# Designing a nanobody against an acyl carrier protein

The target is an acyl carrier protein from Actinomycetes: MPVESRDTVVKEVTRYIQDELLNGDRSAGLTTGTPLLGWGILNSIDTARLVGFIRERFGVRVPPGHIVEKHFKNIECIADLVVALSEAGARTEPARGET

The starting nanobody, numbered sequentially rather than by an antibody scheme, is: EVQLVESGGGLVQPGGSLRLSCTASGMTLSIILMGWYRQAPGNQRELAATIFLNGDTRYADSVKGRFTISRDKNTVYLQMNSLKPEDTAVYYCHLGGRDGGGTYQSYWGQGTQVTVSS

Here is the predicted structure of the unmutated complex.
Amino acid sequence: MPVESRDTVVKEVTRYIQDELLNGDRSAGLTTGTPLLGWGILNSIDTARLVGFIRERFGVRVPPGHIVEKHFKNIECIADLVVALSEAGARTEPARGET
Amino acid sequence: EVQLVESGGGLVQPGGSLRLSCTASGMTLSIILMGWYRQAPGNQRELAATIFLNGDTRYADSVKGRFTISRDKNTVYLQMNSLKPEDTAVYYCHLGGRDGGGTYQSYWGQGTQVTVSS
């Protein structure tokens, strides 16, 4: 149940992209709606680094099938994905053999 | 070593036009974005225009419809039409790109003065 708030995820993912992927360049004009894939801010290598950060910071494993444009196009979509995956993990019951 | 060489600044009357250019040279970069920022005396440096790798553009509200950014390879241009005294500033070229190792790097030109004065 205790998951990081969406606002915290947004702040932390923004900080990571700005400081680590953009090397502190605040003049790149990063916002939470910035098209990360379309503008080239995330390539495949940096997306993998970001997925690793998400696991380290939030304890959330992003399945490979979720590494797609609808989830990674901007910080807002990334934050939505992280929260959804975190909540799904918190609700997971011991194996019961259902759906 | 990446170098940004700016040109095209100068003195112009209100309503006039100027075209800025900035050429990136030196170390090979995979350019992600190029753009123009401006700073008037006593003000913070602010975005004027950016062009991204996919050709998308971003403009400050104060210059929309009057300024046009474009790029040809390693050269970015800023066409400034209908210039106003409020556009008076030092204009700085900005480049963001990846080096050969994939690391993001950013660079700034030394600036070119644009003065709009009656």

All structures and binding changes here are computed predictions, not laboratory measurements.

## Candidate 1: F52G and Y104L

The interaction between the target and the F52G/Y104L variant is predicted to suffer badly. In the starting binder, F52 in CDR2 rests against the target's W39. Y104 in CDR3 lies along the target loop at L22 and D25, hydrogen bonding to N23 and D25. The variant has no reliable placement on the target. Losing either aromatic ring could explain this, and the starting design stays.

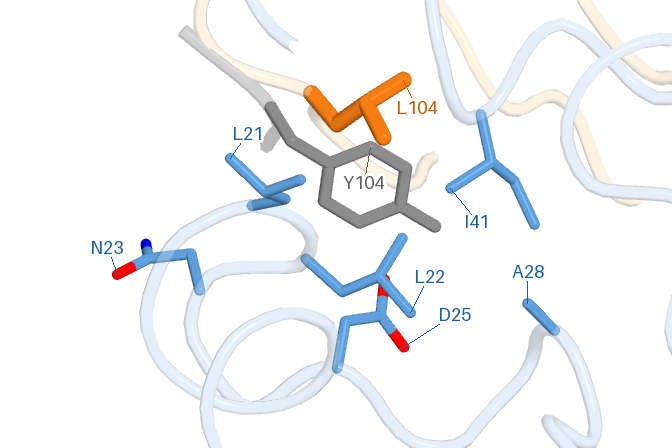
Y104L near target L22, N23 and D25, with the old side chain gray, the new one orange and target residues blue. Dashes in these pictures mark polar contacts in a single prediction; the discussion ignores those that don't recur across predictions.

## Candidate 2: L33R and Y104F

Once L33R and Y104F are in the sequence, predicted affinity is lower. The binder's L33, in CDR1, originally touches target A28. Phenylalanine at 104 keeps the ring but lacks the hydroxyl that can hydrogen bond to target D25. That omission may matter, but with no trustworthy pose the edits cannot be judged separately. Neither is kept.

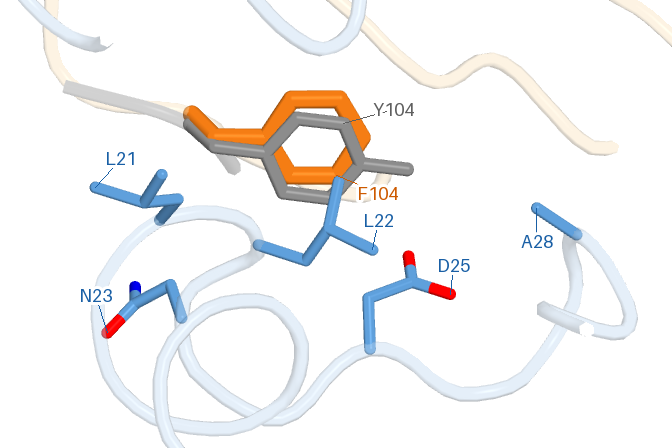
Y104F beside target L22, N23 and D25.

## Candidate 3: L33R and T103R

Per the model, L33R with T103R probably boosts affinity for the target. The binder's R33 retains the contact with target A28, adds hydrogen bonds to S27 and forms a salt bridge with D25. A long, positive side chain plausibly suits this acidic, polar loop. In CDR3, T103 has no stable contact, and its replacement lies near the target's similarly charged R49. The contacts point to R33, although its effect is not isolated. Both edits enter the best design so far.

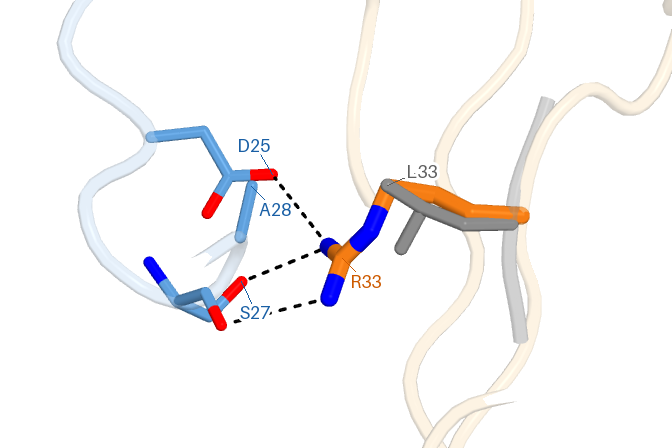
L33R with target D25, S27 and A28.

## Candidate 4: D56P and R98E

The modelled interaction with the D56P/R98E variant suffers severely. The binder's D56, in CDR2, hydrogen bonds to target W39. R98, in CDR3, forms a salt bridge with the target's helical D46 and hydrogen bonds to the backbone of G40 and I41. Proline cannot supply aspartate's hydrogen bond, and glutamate would face D46 with a like charge. No dependable pose emerges, and both edits are dropped.

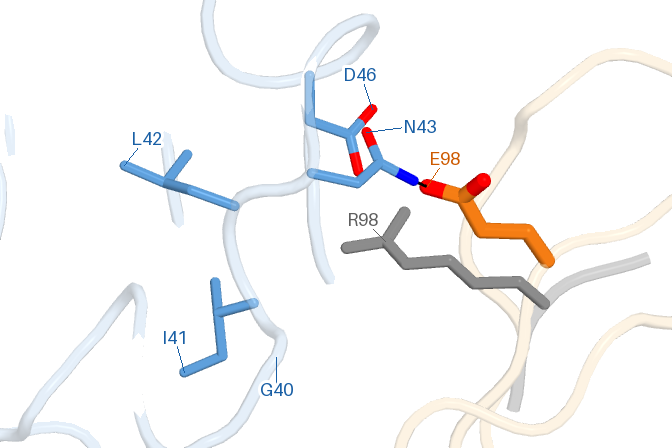
R98E near target G40, I41, N43 and D46.

## Candidate 5: L53S and D56W

With L53S and D56W in place, expected affinity falls. The binder's L53, in CDR2, only grazes target G38, W39 and G40, and serine makes no lasting contact. Tryptophan at 56 still lies against target W39 but loses the hydrogen bond, suggesting that bulk does not replace a polar partner here. The pair is set aside.

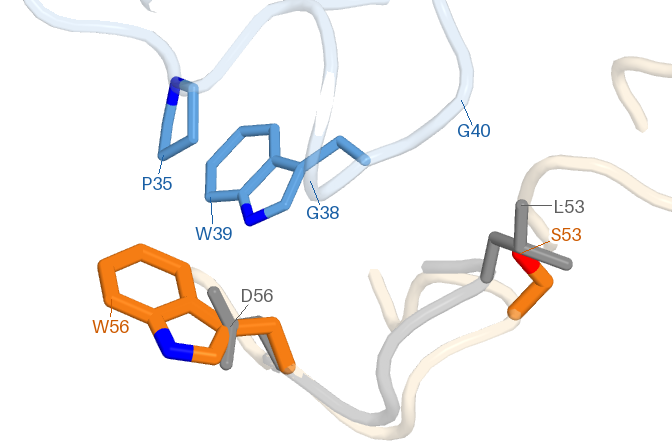
D56W and L53S around target G38, W39 and G40.

## Candidate 6: R33I and H94N

The model suggests that R33I with H94N leaves affinity about the same. The binder's I33 touches target A28 but gives up arginine's salt bridge and hydrogen bonds. At the base of CDR3, N94 keeps histidine's hydrogen bond to target S27 but not to D25. Meanwhile, the binder's I32, F52 and Y104 gain contacts, which may compensate. The R33 salt bridge therefore seems dispensable in this setting. The best design so far retains R33 and H94.

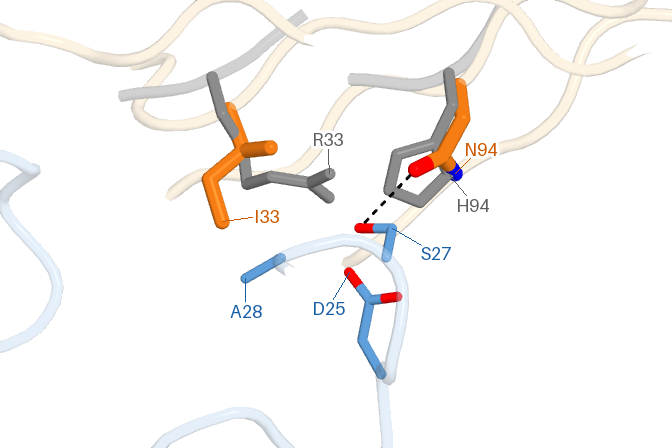
R33I and H94N beside target D25, S27 and A28.

## Candidate 7: N54Y and Y104L

The predicted interaction with the N54Y/Y104L variant suffers greatly. The binder's N54, in CDR2, sits against target G38, where a tyrosine may be too large. Leucine at 104 cannot reproduce tyrosine's hydrogen bond to target D25. As in the earlier Y104L candidate, the binder cannot be placed with confidence, and the edits are discarded.

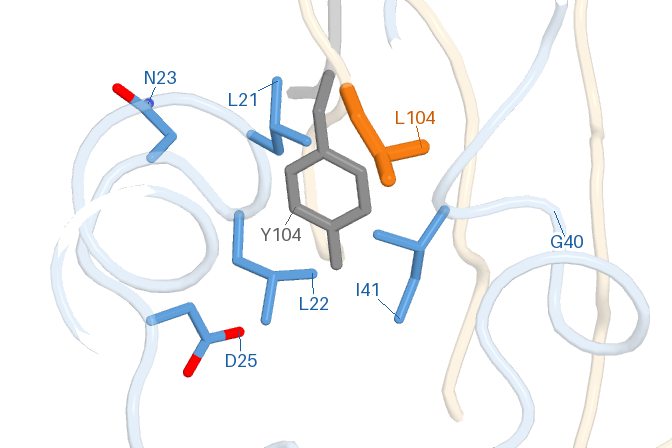
Y104L near target L22, N23 and D25.

## Candidate 8: R33Q and L53R

Once R33Q and L53R are introduced, computed affinity is lower. The binder's Q33 only brushes target D25, S27 and A28, providing neither arginine's polar bonds nor isoleucine's packing. R53, like the leucine before it, makes only slight contact with target W39 and G40. Loosening at 33 is a plausible cause, though unproven, and this pair is not retained.

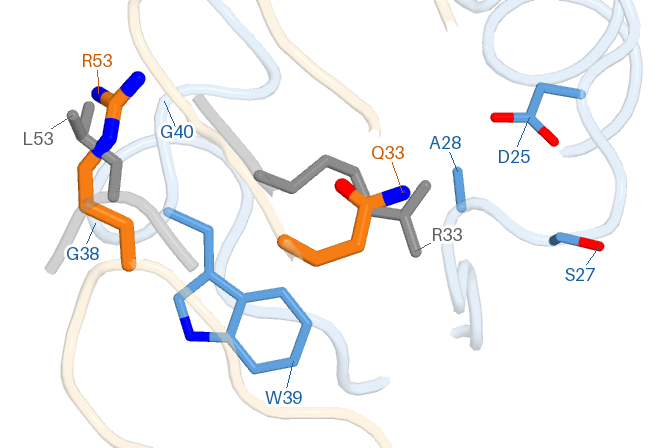
R33Q and L53R with target D25, S27, A28, W39 and G40.

## Candidate 9: F52Y and R98L

Per the model, F52Y with R98L probably lowers affinity sharply. Tyrosine at binder position 52 preserves the ring that meets target W39. Leucine at 98 is the more drastic change, with no charge for target D46 and no side-chain donor for the backbone of G40 and I41. That makes it the likelier cause, but there is no convincing pose to inspect. Neither edit goes forward from this candidate.

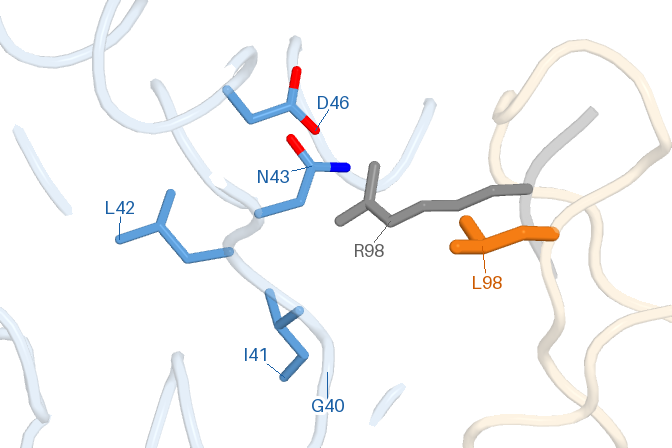
R98L near target G40, I41, N43 and D46.

## Candidate 10: N54Y and H94E

The interaction with the N54Y/H94E variant is expected to suffer heavily. The binder's Y54 scarcely reaches target G38, where asparagine fits closely. E94 still hydrogen bonds to target S27, but puts a negative charge beside D25, formerly histidine's hydrogen-bond partner. Charge repulsion and poorer packing may both contribute, and the edits are dropped.

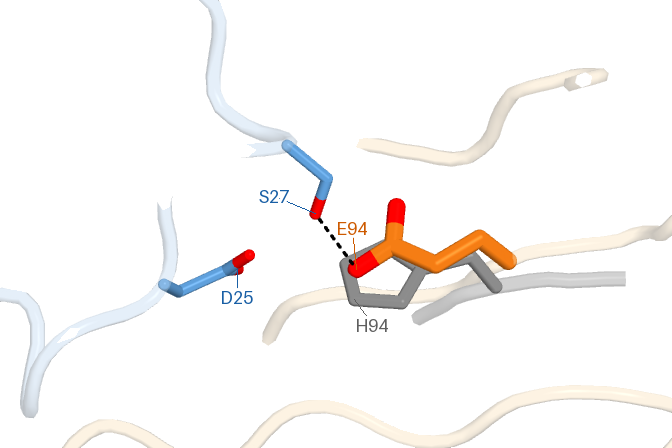
H94E beside target D25 and S27.

## Candidate 11: L53E and R98N

With L53E and R98N in the sequence, predicted affinity is much lower, and no reliable pose is found. Glutamate at binder position 53 introduces an acid near target W39 and G40. Asparagine at 98 can donate hydrogen bonds, but is short and cannot form a salt bridge with target D46. Acidic, hydrophobic and neutral polar replacements for R98 have now all accompanied large losses, suggesting that its charge and reach matter. The best design so far is unchanged.

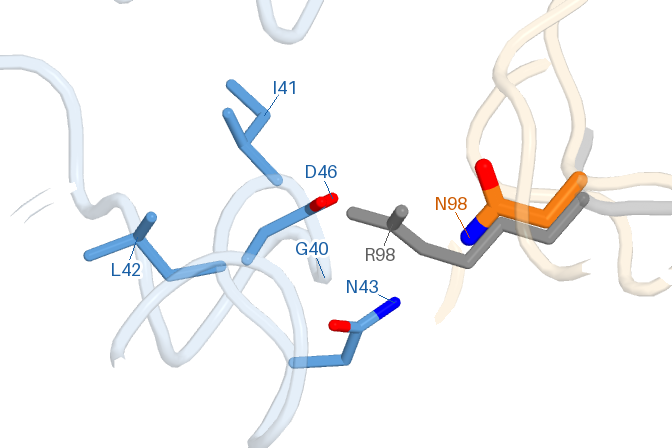
R98N near target G40, I41, N43 and D46.

## Candidate 12: I32M and Y104M

According to the model, I32M with Y104M probably reduces affinity. In CDR1, M32 settles against target G40 and I41, which isoleucine only skims. The binder's M104 keeps contact with target L22 and makes a backbone hydrogen bond to N23, but loses tyrosine's packing and hydrogen bond with D25. The extra packing at 32 apparently cannot offset the losses, and neither edit is kept.

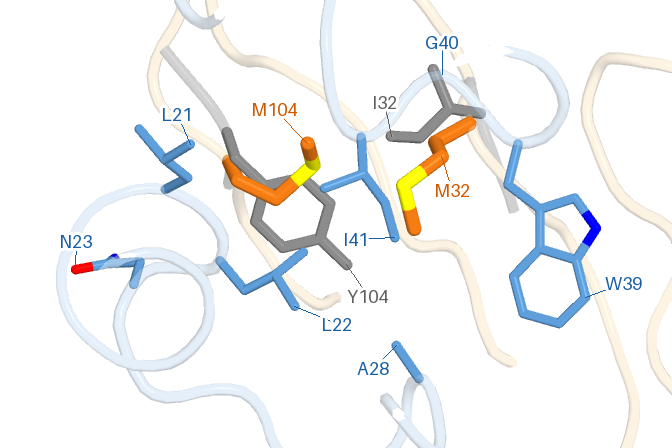
Y104M and I32M with target L22, N23, G40 and I41.

## Candidate 13: F52Y and S106R

The interaction between the target and the F52Y/S106R variant is predicted to benefit. The binder's Y52 stays against target W39 and adds a hydrogen bond to the backbone of A28. In CDR3, R106 keeps serine's contact with target D25 and adds a salt bridge. Each edit thus preserves a contact while supplying a complementary polar group. The binder's I32 and L53 also pack more closely. Both edits join the best design so far.

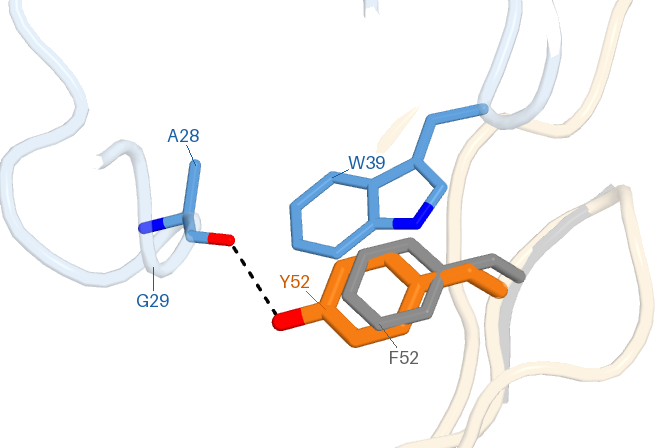
F52Y with target A28, G29 and W39.

## Candidate 14: N54Q and R58F

Once N54Q and R58F are present, modelled affinity is far lower. In the best design so far, N54 nestles against target G38, and their backbones share a hydrogen bond. The longer glutamine loses that bond and only grazes target G38 and W39. The binder's F58, in CDR2, contacts target G29 more fully than arginine does, but I32, L53 and Y104 lose contacts. The fit at 54 may be sensitive to even a little extra length. Both edits are discarded.

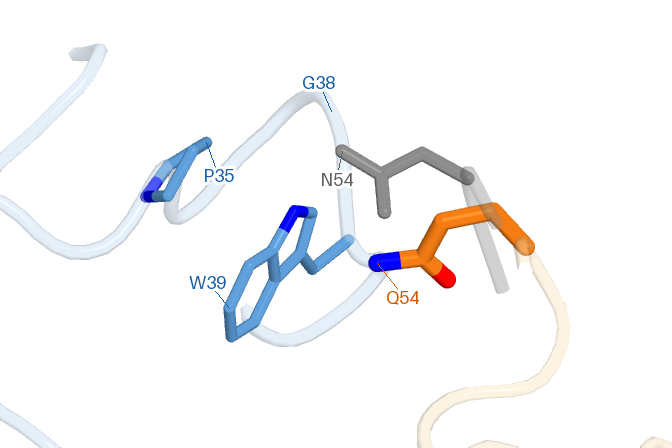
N54Q beside target P35, G38 and W39.

## Candidate 15: T28D and Y52F

Per the model, T28D with Y52F probably lowers affinity. Binder position 28, in CDR1, has no stable target contact as either residue. Phenylalanine at 52 still meets target W39 but loses the hydrogen bond to the A28 backbone. This supports a role for the tyrosine hydroxyl, although an indirect effect of T28D remains possible. T28 and Y52 stay.

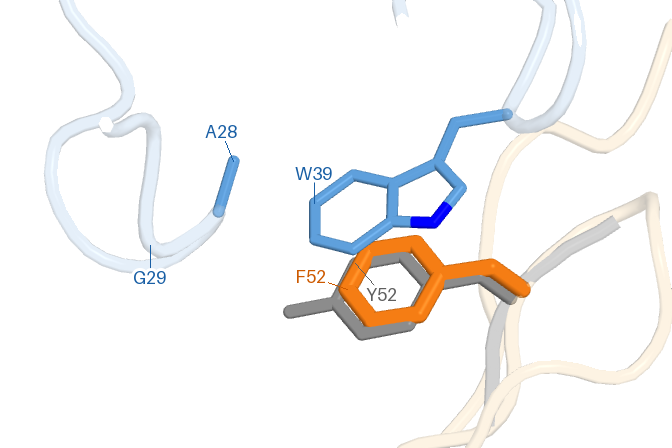
Y52F with target A28, G29 and W39.

## Candidate 16: L53R and G96A

The computed interaction with the L53R/G96A variant benefits. The binder's R53 lies against target W39 and G40, whereas leucine packs only against W39. Position 96 in CDR3 has no lasting contact before or after, though alanine might stiffen the loop. The binder's R98 exchanges its hydrogen bond to the target's G40 backbone for one to L21. These modest shifts do not fully explain the gain. L53R earlier accompanied a loss, so context seems to matter. Both edits are carried forward.

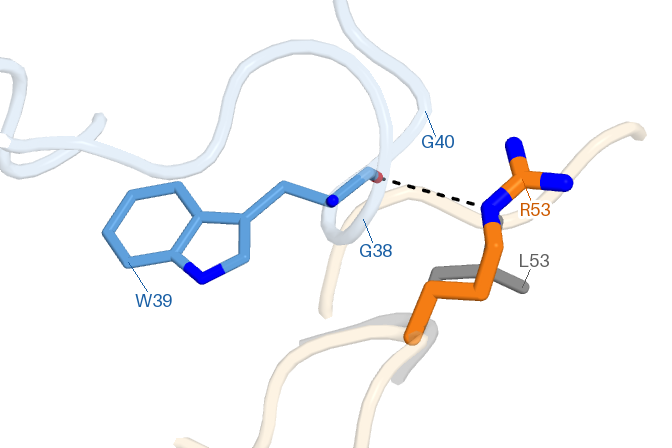
L53R beside target G38, W39 and G40.

## Candidate 17: I32F and N54D

With I32F and N54D added, expected affinity is much lower. The binder's I32 by now fits against target W39, G40 and I41, where a rigid ring might crowd it. Aspartate at 54 matches asparagine's size but brings a charge next to target G38. Without a credible pose these explanations remain tentative, and neither edit is kept.

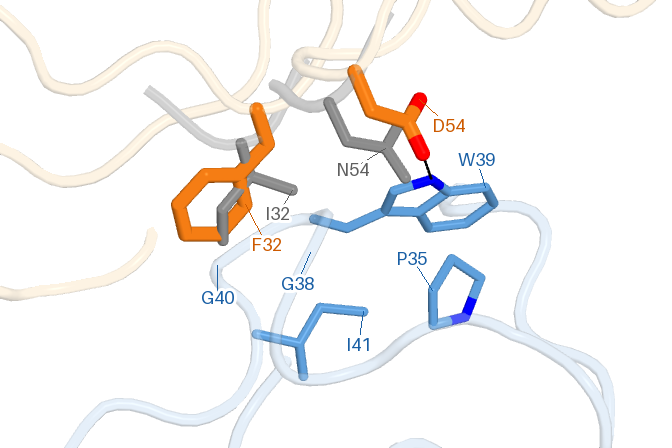
I32F and N54D around target G38, W39, G40 and I41.

## The final design

Candidate 16 is the best overall, carrying L33R, F52Y, L53R, G96A, T103R and S106R. Its interface is modelled with confidence, and its predicted binding is far better than that of the starting nanobody.

Final sequence: EVQLVESGGGLVQPGGSLRLSCTASGMTLSIIRMGWYRQAPGNQRELAATIYRNGDTRYADSVKGRFTISRDKNTVYLQMNSLKPEDTAVYYCHLAGRDGGGRYQRYWGQGTQVTVSS

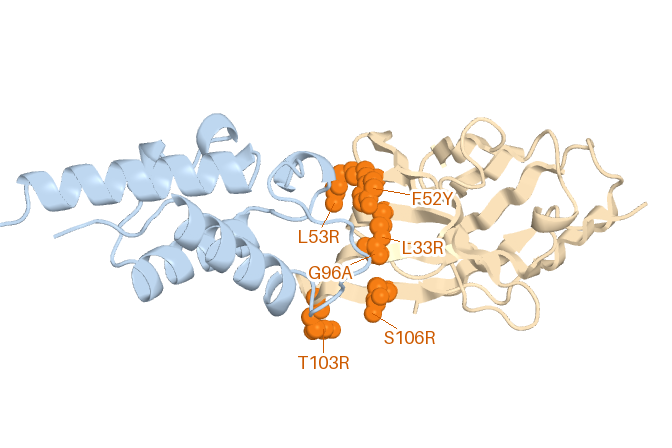
The whole final complex, with the target pale blue, the binder pale orange and side chains that differ from the start as orange spheres.

## What this target wants from a binder

Since every candidate pairs edits, these preferences are inferences. Along the target loop from L22 to A28, the predictions favor a binder with tyrosine at 104, combining packing with a hydrogen bond to D25. They also favor arginines at 33 and 106 to meet that aspartate, although isoleucine at 33 is tolerated alongside H94N. Toward target D46 and the nearby backbone, they favor the long, positive side chain of the binder's R98.

Around target G38 to I41, the favored binder has tyrosine at 52 for packing and hydrogen bonding, a compact, neutral asparagine at 54, and aspartate at 56 to hydrogen bond with W39. Isoleucine at 32 and, in the final context, arginine at 53 complete the packing.

The predictions argue against replacing the binder's R98, Y104 or N54, removing the ring at 52, or placing acidic side chains opposite target D25 and D46.